Researcher: The target is a rubrerythrin diiron-binding domain-containing protein from Acetivibrio.

Target sequence: MNFALSEEFMERQSQQYILNIAFTGAINREELLLKKYEHYYQITKDKELKNILRDFSQTSRDHIKMINDKMILLSIDKSQ

Starting minibinder: NVEKAIKKSDKYANKILKLIAKLTGDEENLEEVVEEVEDVDDEDLDIDDDVDDPDEIIKLLKILLKLESKAFKEFLSLFN

Modelled complex:
């Protein structure tokens, strides 16, 4: 009884740990990109570059929302 | 929702590739521009004082596109 439950519990905890690392890492990468986009948006005068930076920023914000929504659906924050 | 994210990513990547090709005079060979983006050193982003110089704009666009592509690949891996 205890041995079978322990194995399933440990597998689930490892999966949640790996998923937490993957999702958190993806969010951190998108947030780093947002900081870079904002930096260059402020200092460039080139209108085409400003438009690109704005579009990339919006895409990164959308990705972060999707990642957060998926983490909630999978209950990843609860596994810690 | 992921399918919309893929279409948007392709749209913006094409816009940036065409802008790089225009600035470099290589509008007829986008495949070569893709290779140049793949070869750029995306960790060597330490020259941002003169982002309005055409050569620096080209370098920045290649680095940003490469970084965004890496982030998007990681994003896609979370939704498979």
């Amino acid at each position: 009884m205890n041995f079978a439950l322990s194995e399933e519990f440990m597998e689930r905890q490892s999966q949640q740990y790996i998923l937490n690392i993957a999702f958190t890492g993806a969010i951190n990468r998108e947030e780093l990109l947002l900081k870079k986009y904002e930096h260059y948006y402020q200092i460039t005068k080139d209108k085409e570059l400003k438009n690109i930076l704005r579009d990339f920023s919006q895409t990164s914000r959308d990705h972060i929302k999707m990642i957060n929504d998926k983490m909630i659906l999978l209950s990843i924050d609860k596994s810690q | 929702n992921v399918e919309k994210a893929i279409k948007k990513s392709d749209k913006y990547a094409n816009k940036i590739l065409k802008l790089i090709a225009k600035l470099t005079g290589d509008e007829e060979n986008l495949e070569e521009v893709v290779e140049e983006v793949e070869d750029v050193d995306d960790e060597d982003l330490d020259i941002d004082d003169d982002v309005d110089d055409p050569d620096e704009i080209i370098k920045l666009l290649k680095i940003l596109l490469k970084l965004e592509s890496k982030a998007f690949k990681e994003f896609l891996s979370l939704f498979n």

Modeller: All structures and binding outcomes here are computed predictions, with no measurements behind them.

Researcher: What does A5->G do in the binder's first helix?

Modeller: The variant is predicted to bind much more weakly, so the starting design remains the parent, the design each step builds on. A5 only grazes target H63, yet glycine leaves no reliable binding pose. That contact hardly explains the loss; glycine may destabilize the helix.

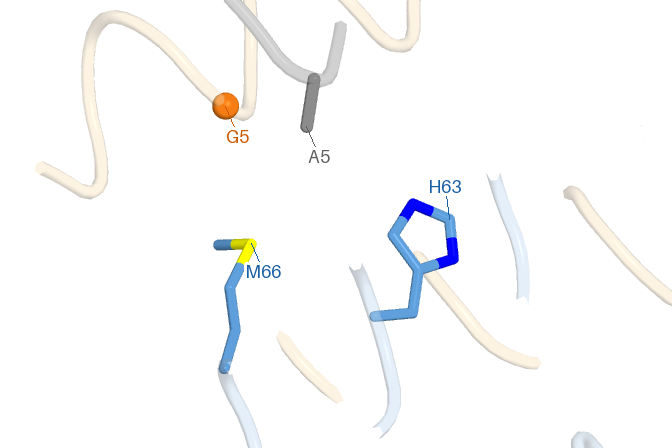
A5->G near target H63 and M66, with the old side chain gray, the new one orange and target residues blue. The close-ups each come from a single predicted structure, whose polar contacts are dashed; a bond that most other predictions lack is treated as absent in the text.

Researcher: And V2->L + L64->I, in the first and third helices?

Modeller: Predicted binding is weaker, and the pair is dropped. Either residue at position 2 just brushes target M66. L64 rests against target Y37, whereas isoleucine meets F56 instead. Its branching near the backbone may fit less well, though neither mutation is isolated.

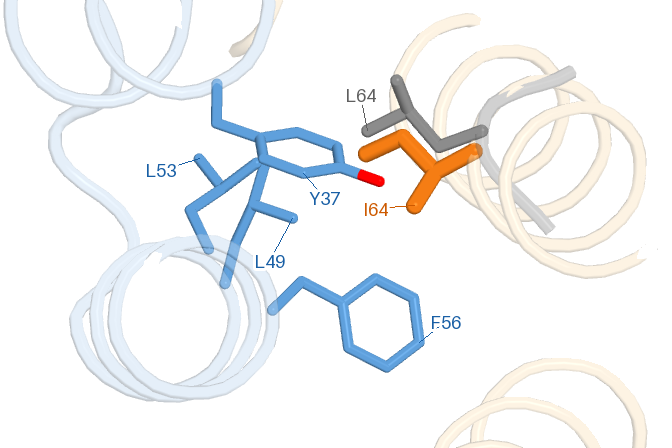
L64->I with target Y37, L49, L53 and F56.

Researcher: What about L45->V + F72->S, in the loop and third helix?

Modeller: This is also predicted to bind more weakly than the parent. V45 gains a backbone hydrogen bond to target Y40, but serine scarcely reaches target H63, which F72 covered. Binder D52 and I57 also lose contacts, while others form nearby. Losing the aromatic ring is one plausible cause.

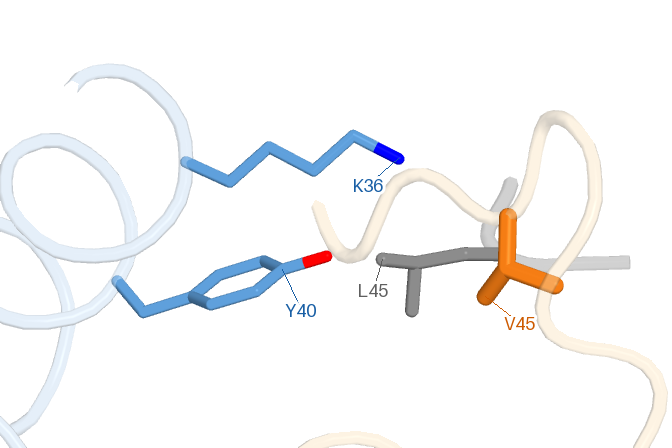
L45->V beside target K36 and Y40.

Researcher: How does I57->F + L67->S fare in the third helix?

Modeller: The parent stays, as the variant is predicted to bind more weakly. I57 lay against target D46, and L67 against target L33 and K36. Neither replacement holds a lasting contact, and the binder sits differently. Added bulk, lost hydrophobic surface or both could be responsible.

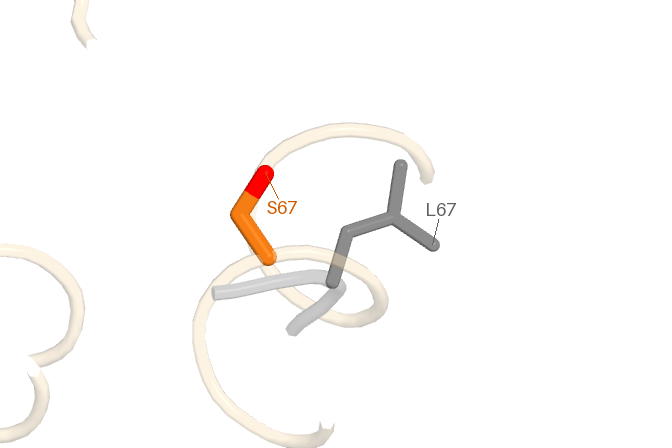
L67->S, with the old binder laid onto the new pose.

Researcher: What happens with L78->A, near that helix's end?

Modeller: Much weaker binding is predicted. L78 nestles among target A22, F23 and I67, and with alanine no convincing complex emerges. A methyl group is probably too small to cover this hydrophobic patch, so leucine stays.

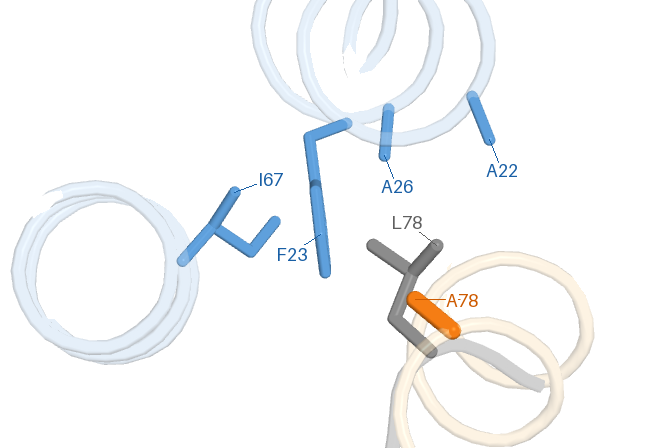
L78->A with target A22, F23, A26 and I67.

Researcher: And F79->L, just past the helix?

Modeller: It is predicted to bind more weakly and is set aside. F79 lies across target M66, I67 and K70, while the leucine variant's placement is uncertain. Leucine is hydrophobic too, which suggests that the ring's size or flat shape matters.

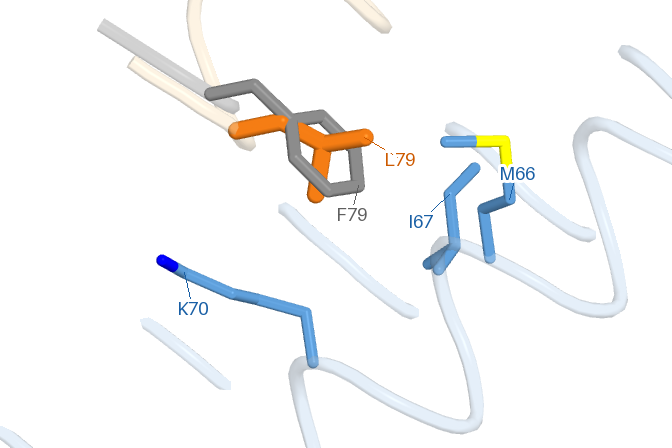
F79->L near target M66, I67 and K70.

Researcher: What about F75->Y + L78->I, both in the third helix?

Modeller: That design is predicted to bind far more weakly, so neither is kept. F75 contacts target H63, M66 and I67, and binder L78 shares I67. With the added hydroxyl and altered branching, no dependable pose remains. This step alone cannot separate their effects.

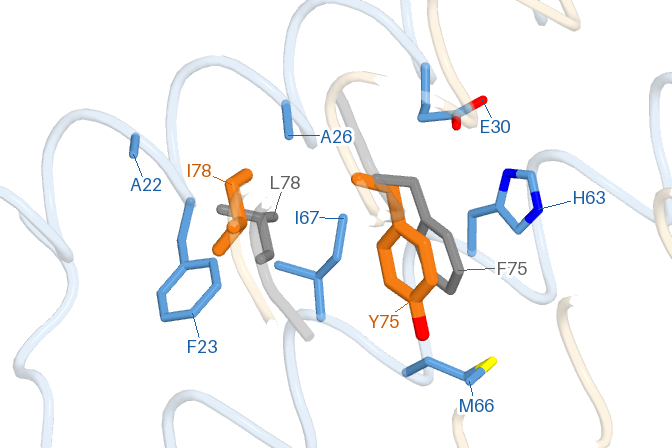
F75->Y + L78->I with target A22, F23, H63, M66 and I67.

Researcher: Back in the first helix, what does Y12->W do?

Modeller: Tryptophan weakens predicted binding, and tyrosine stays. Y12 touches target D55 and F56, but W12 keeps only F56. Contacts shift elsewhere too: binder A5 gains target M66, while binder F79 loses target I67. The larger ring may nudge the interface out of register.

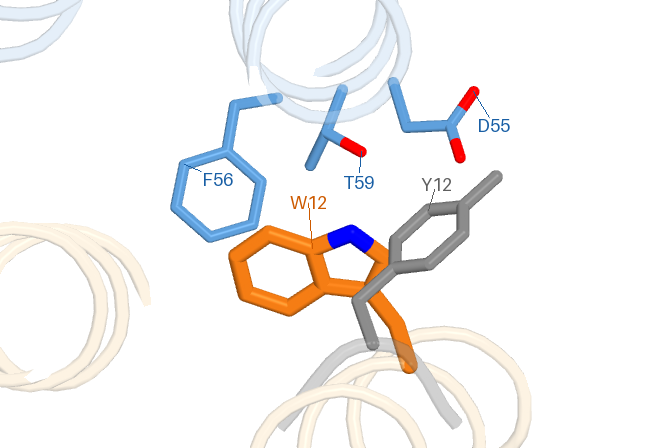
Y12->W with target D55, F56 and T59.

Researcher: And K8->S, a turn earlier?

Modeller: The variant is predicted to bind more weakly, leaving the parent in place. K8 forms a salt bridge with target D62. Serine has neither the charge nor the reach, which may be why the binder can no longer be placed reliably.

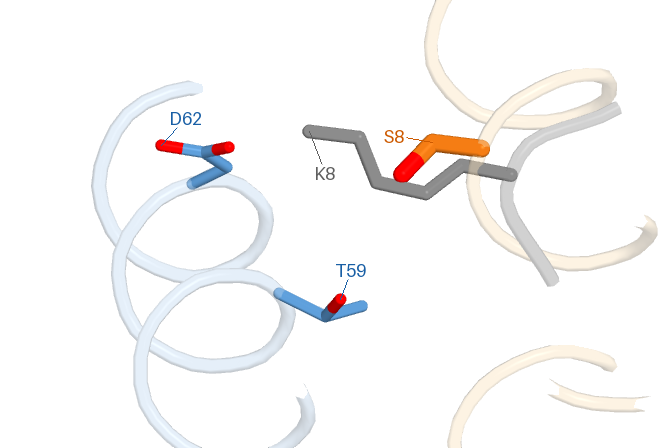
K8->S near target T59 and D62.

Researcher: What does F75->Y do by itself?

Modeller: Predicted binding is again far weaker, so F75 stays. Its packing against target H63, M66 and I67 gives way to an uncertain pose, even without L78->I. The site probably has no room or no hydrogen-bond partner for a buried hydroxyl.

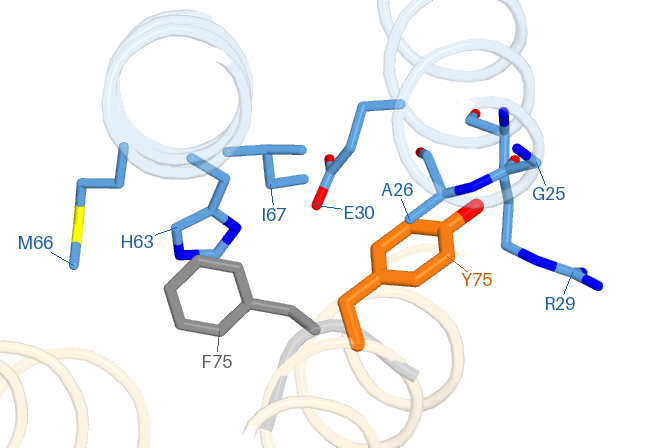
F75->Y laid onto the parent's pose, with target A26, E30, H63, M66 and I67.

Researcher: How about V51->W in the loop?

Modeller: It is predicted to bind much more weakly and is discarded. Valine tucks between target Y40, I43 and T44, whereas tryptophan yields no trustworthy arrangement. The space likely suits only a compact side chain.

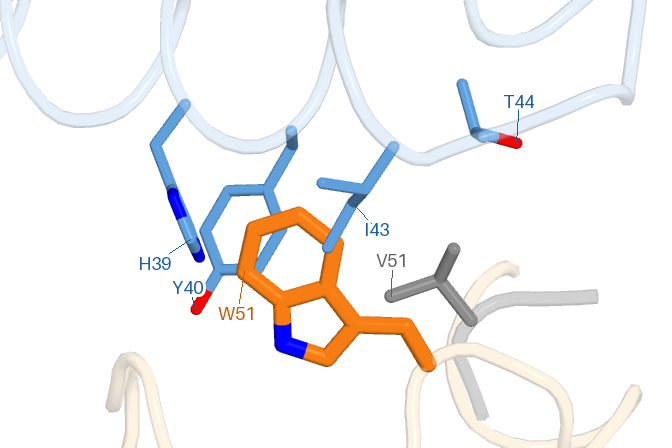
V51->W laid onto the parent's pose, with target H39, Y40, I43 and T44.

Researcher: What comes of L67->M + E68->R in the third helix?

Modeller: This design is predicted to bind more tightly and becomes the parent. Methionine keeps leucine's contacts with target L33 and K36. E68 hydrogen-bonded to target Y37 but sat near the likewise negative E30. Arginine bonds to target T59 instead and retains the F56 contact, while binder Y12 also reaches T59. Relief of charge repulsion is plausible, though neither mutation can take sole credit.

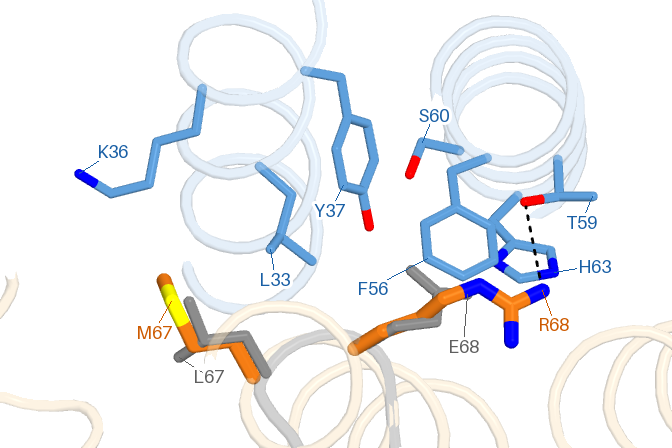
L67->M + E68->R with target L33, K36, Y37, F56 and T59.

Researcher: And L19->Y in the first helix?

Modeller: Tighter binding is predicted, so Y19 is carried forward. Leucine touched only target E48. Tyrosine keeps that contact, reaches target I52 and hydrogen-bonds to target D46. Here the hydroxyl finds a partner, which probably helps.

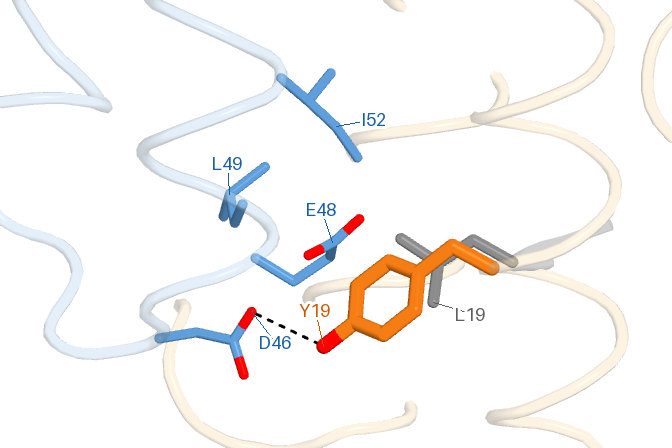
L19->Y with target D46, E48, L49 and I52.

Researcher: What does L64->A + M67->A do to the third helix?

Modeller: The result is predicted to bind more weakly and is not kept. L64 leaned on target Y37, and M67 on target L33 and K36. Neither alanine stays in touch with the target, and the pose changes, suggesting that hydrophobic bulk here helps seat the helix.

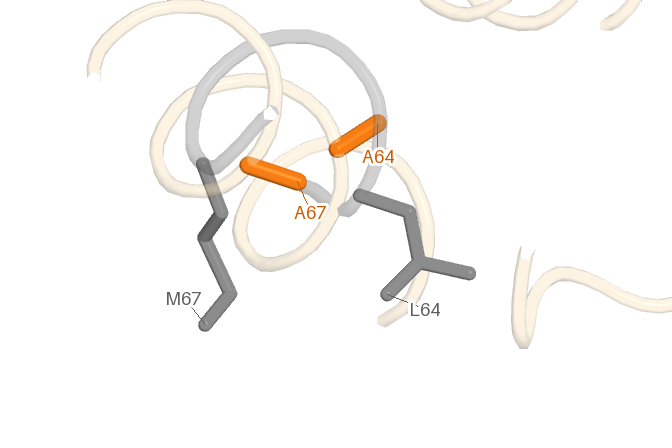
L64->A + M67->A, with the old binder laid onto the new pose.

Researcher: How does L45->W + D52->Q fare in the loop?

Modeller: It is predicted to bind about as tightly as the parent, which stays. W45 adds target Y40 to the existing K36 contact. D52 hydrogen-bonded to target T44 and the backbone of K45 and D46; glutamine bonds to the I43 backbone instead. Binder V51 and M67 lose some packing, so gains and losses may cancel.

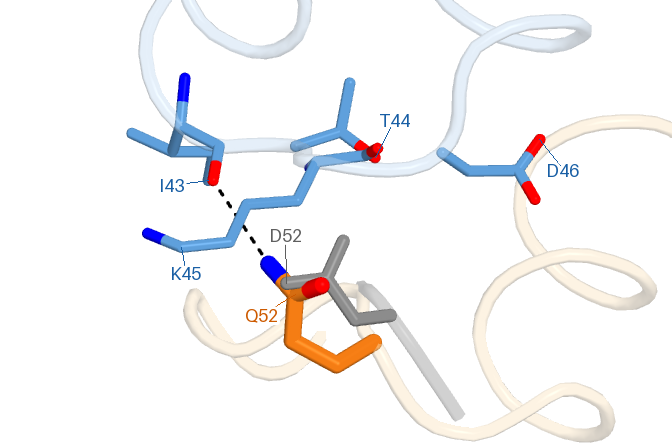
D52->Q with target I43, T44, K45 and D46.

Researcher: What about Y19->L + L64->V, in the first and third helices?

Modeller: Far weaker binding is predicted, and the parent holds. Restoring leucine gives up target D46 and I52, undoing the earlier gain. V64 trades target Y37 for F56, as isoleucine did, and binder V51 and L61 lose contacts. The reversion probably costs something, but valine's share is unresolved.

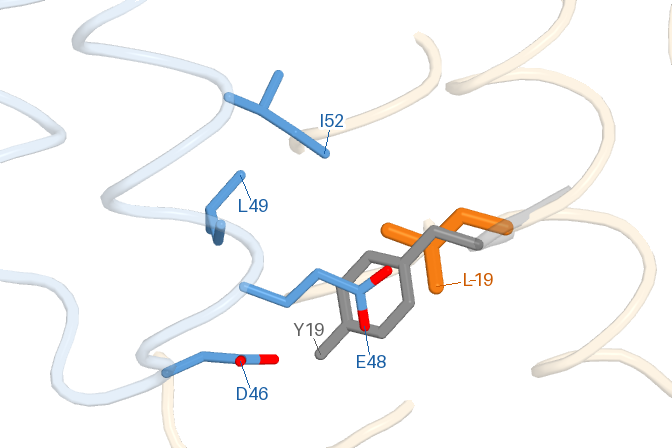
Y19->L with target D46, E48, L49 and I52.

Researcher: And I16->A in the first helix?

Modeller: With alanine the design is predicted to bind more tightly, and it becomes the parent. A16 still touches target I52 and F56, as isoleucine did. Binder Y19 now also rests against target D46, and binder L65 against target F56. The smaller side chain may let its neighbours settle closer.

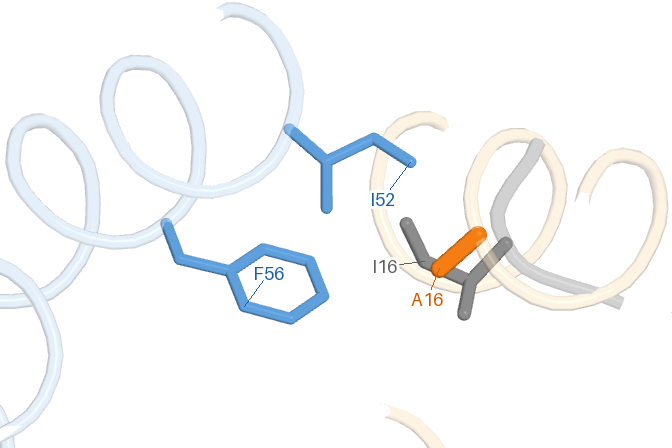
I16->A beside target I52 and F56.

Researcher: Which design is best overall?

Modeller: The one carrying I16->A + L19->Y + L67->M + E68->R. It is predicted to bind much more tightly than the start, with a confidently modelled interface.

Final sequence: NVEKAIKKSDKYANKALKYIAKLTGDEENLEEVVEEVEDVDDEDLDIDDDVDDPDEIIKLLKILLKMRSKAFKEFLSLFN

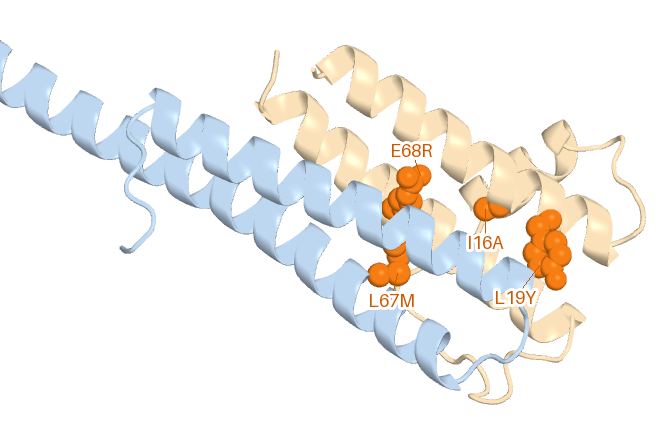
The final complex, with the target pale blue, the binder pale orange and side chains that differ from the start as orange spheres.

Researcher: What does this target want from a binder?

Modeller: The predictions favor closely fitted hydrophobic side chains at the binder's end: F75, L78 and F79 over target A22, F23, H63, M66 and I67. Paired mutations suggest, less firmly, keeping binder I57, L64 and F72, with leucine or methionine at 67. In the loop, compact V51 suits target Y40, I43 and T44.

Polar groups are favored where they have partners: binder K8 with target D62, Y19 with target D46, and probably R68 with target T59. Against target F56, the binder fares better with tyrosine than tryptophan at 12, and with alanine than isoleucine at 16.

The predictions argue against glycine at binder position 5, serine at 8, a bulky ring at 51, a hydroxyl on the ring at 75, and smaller side chains at 78 or 79.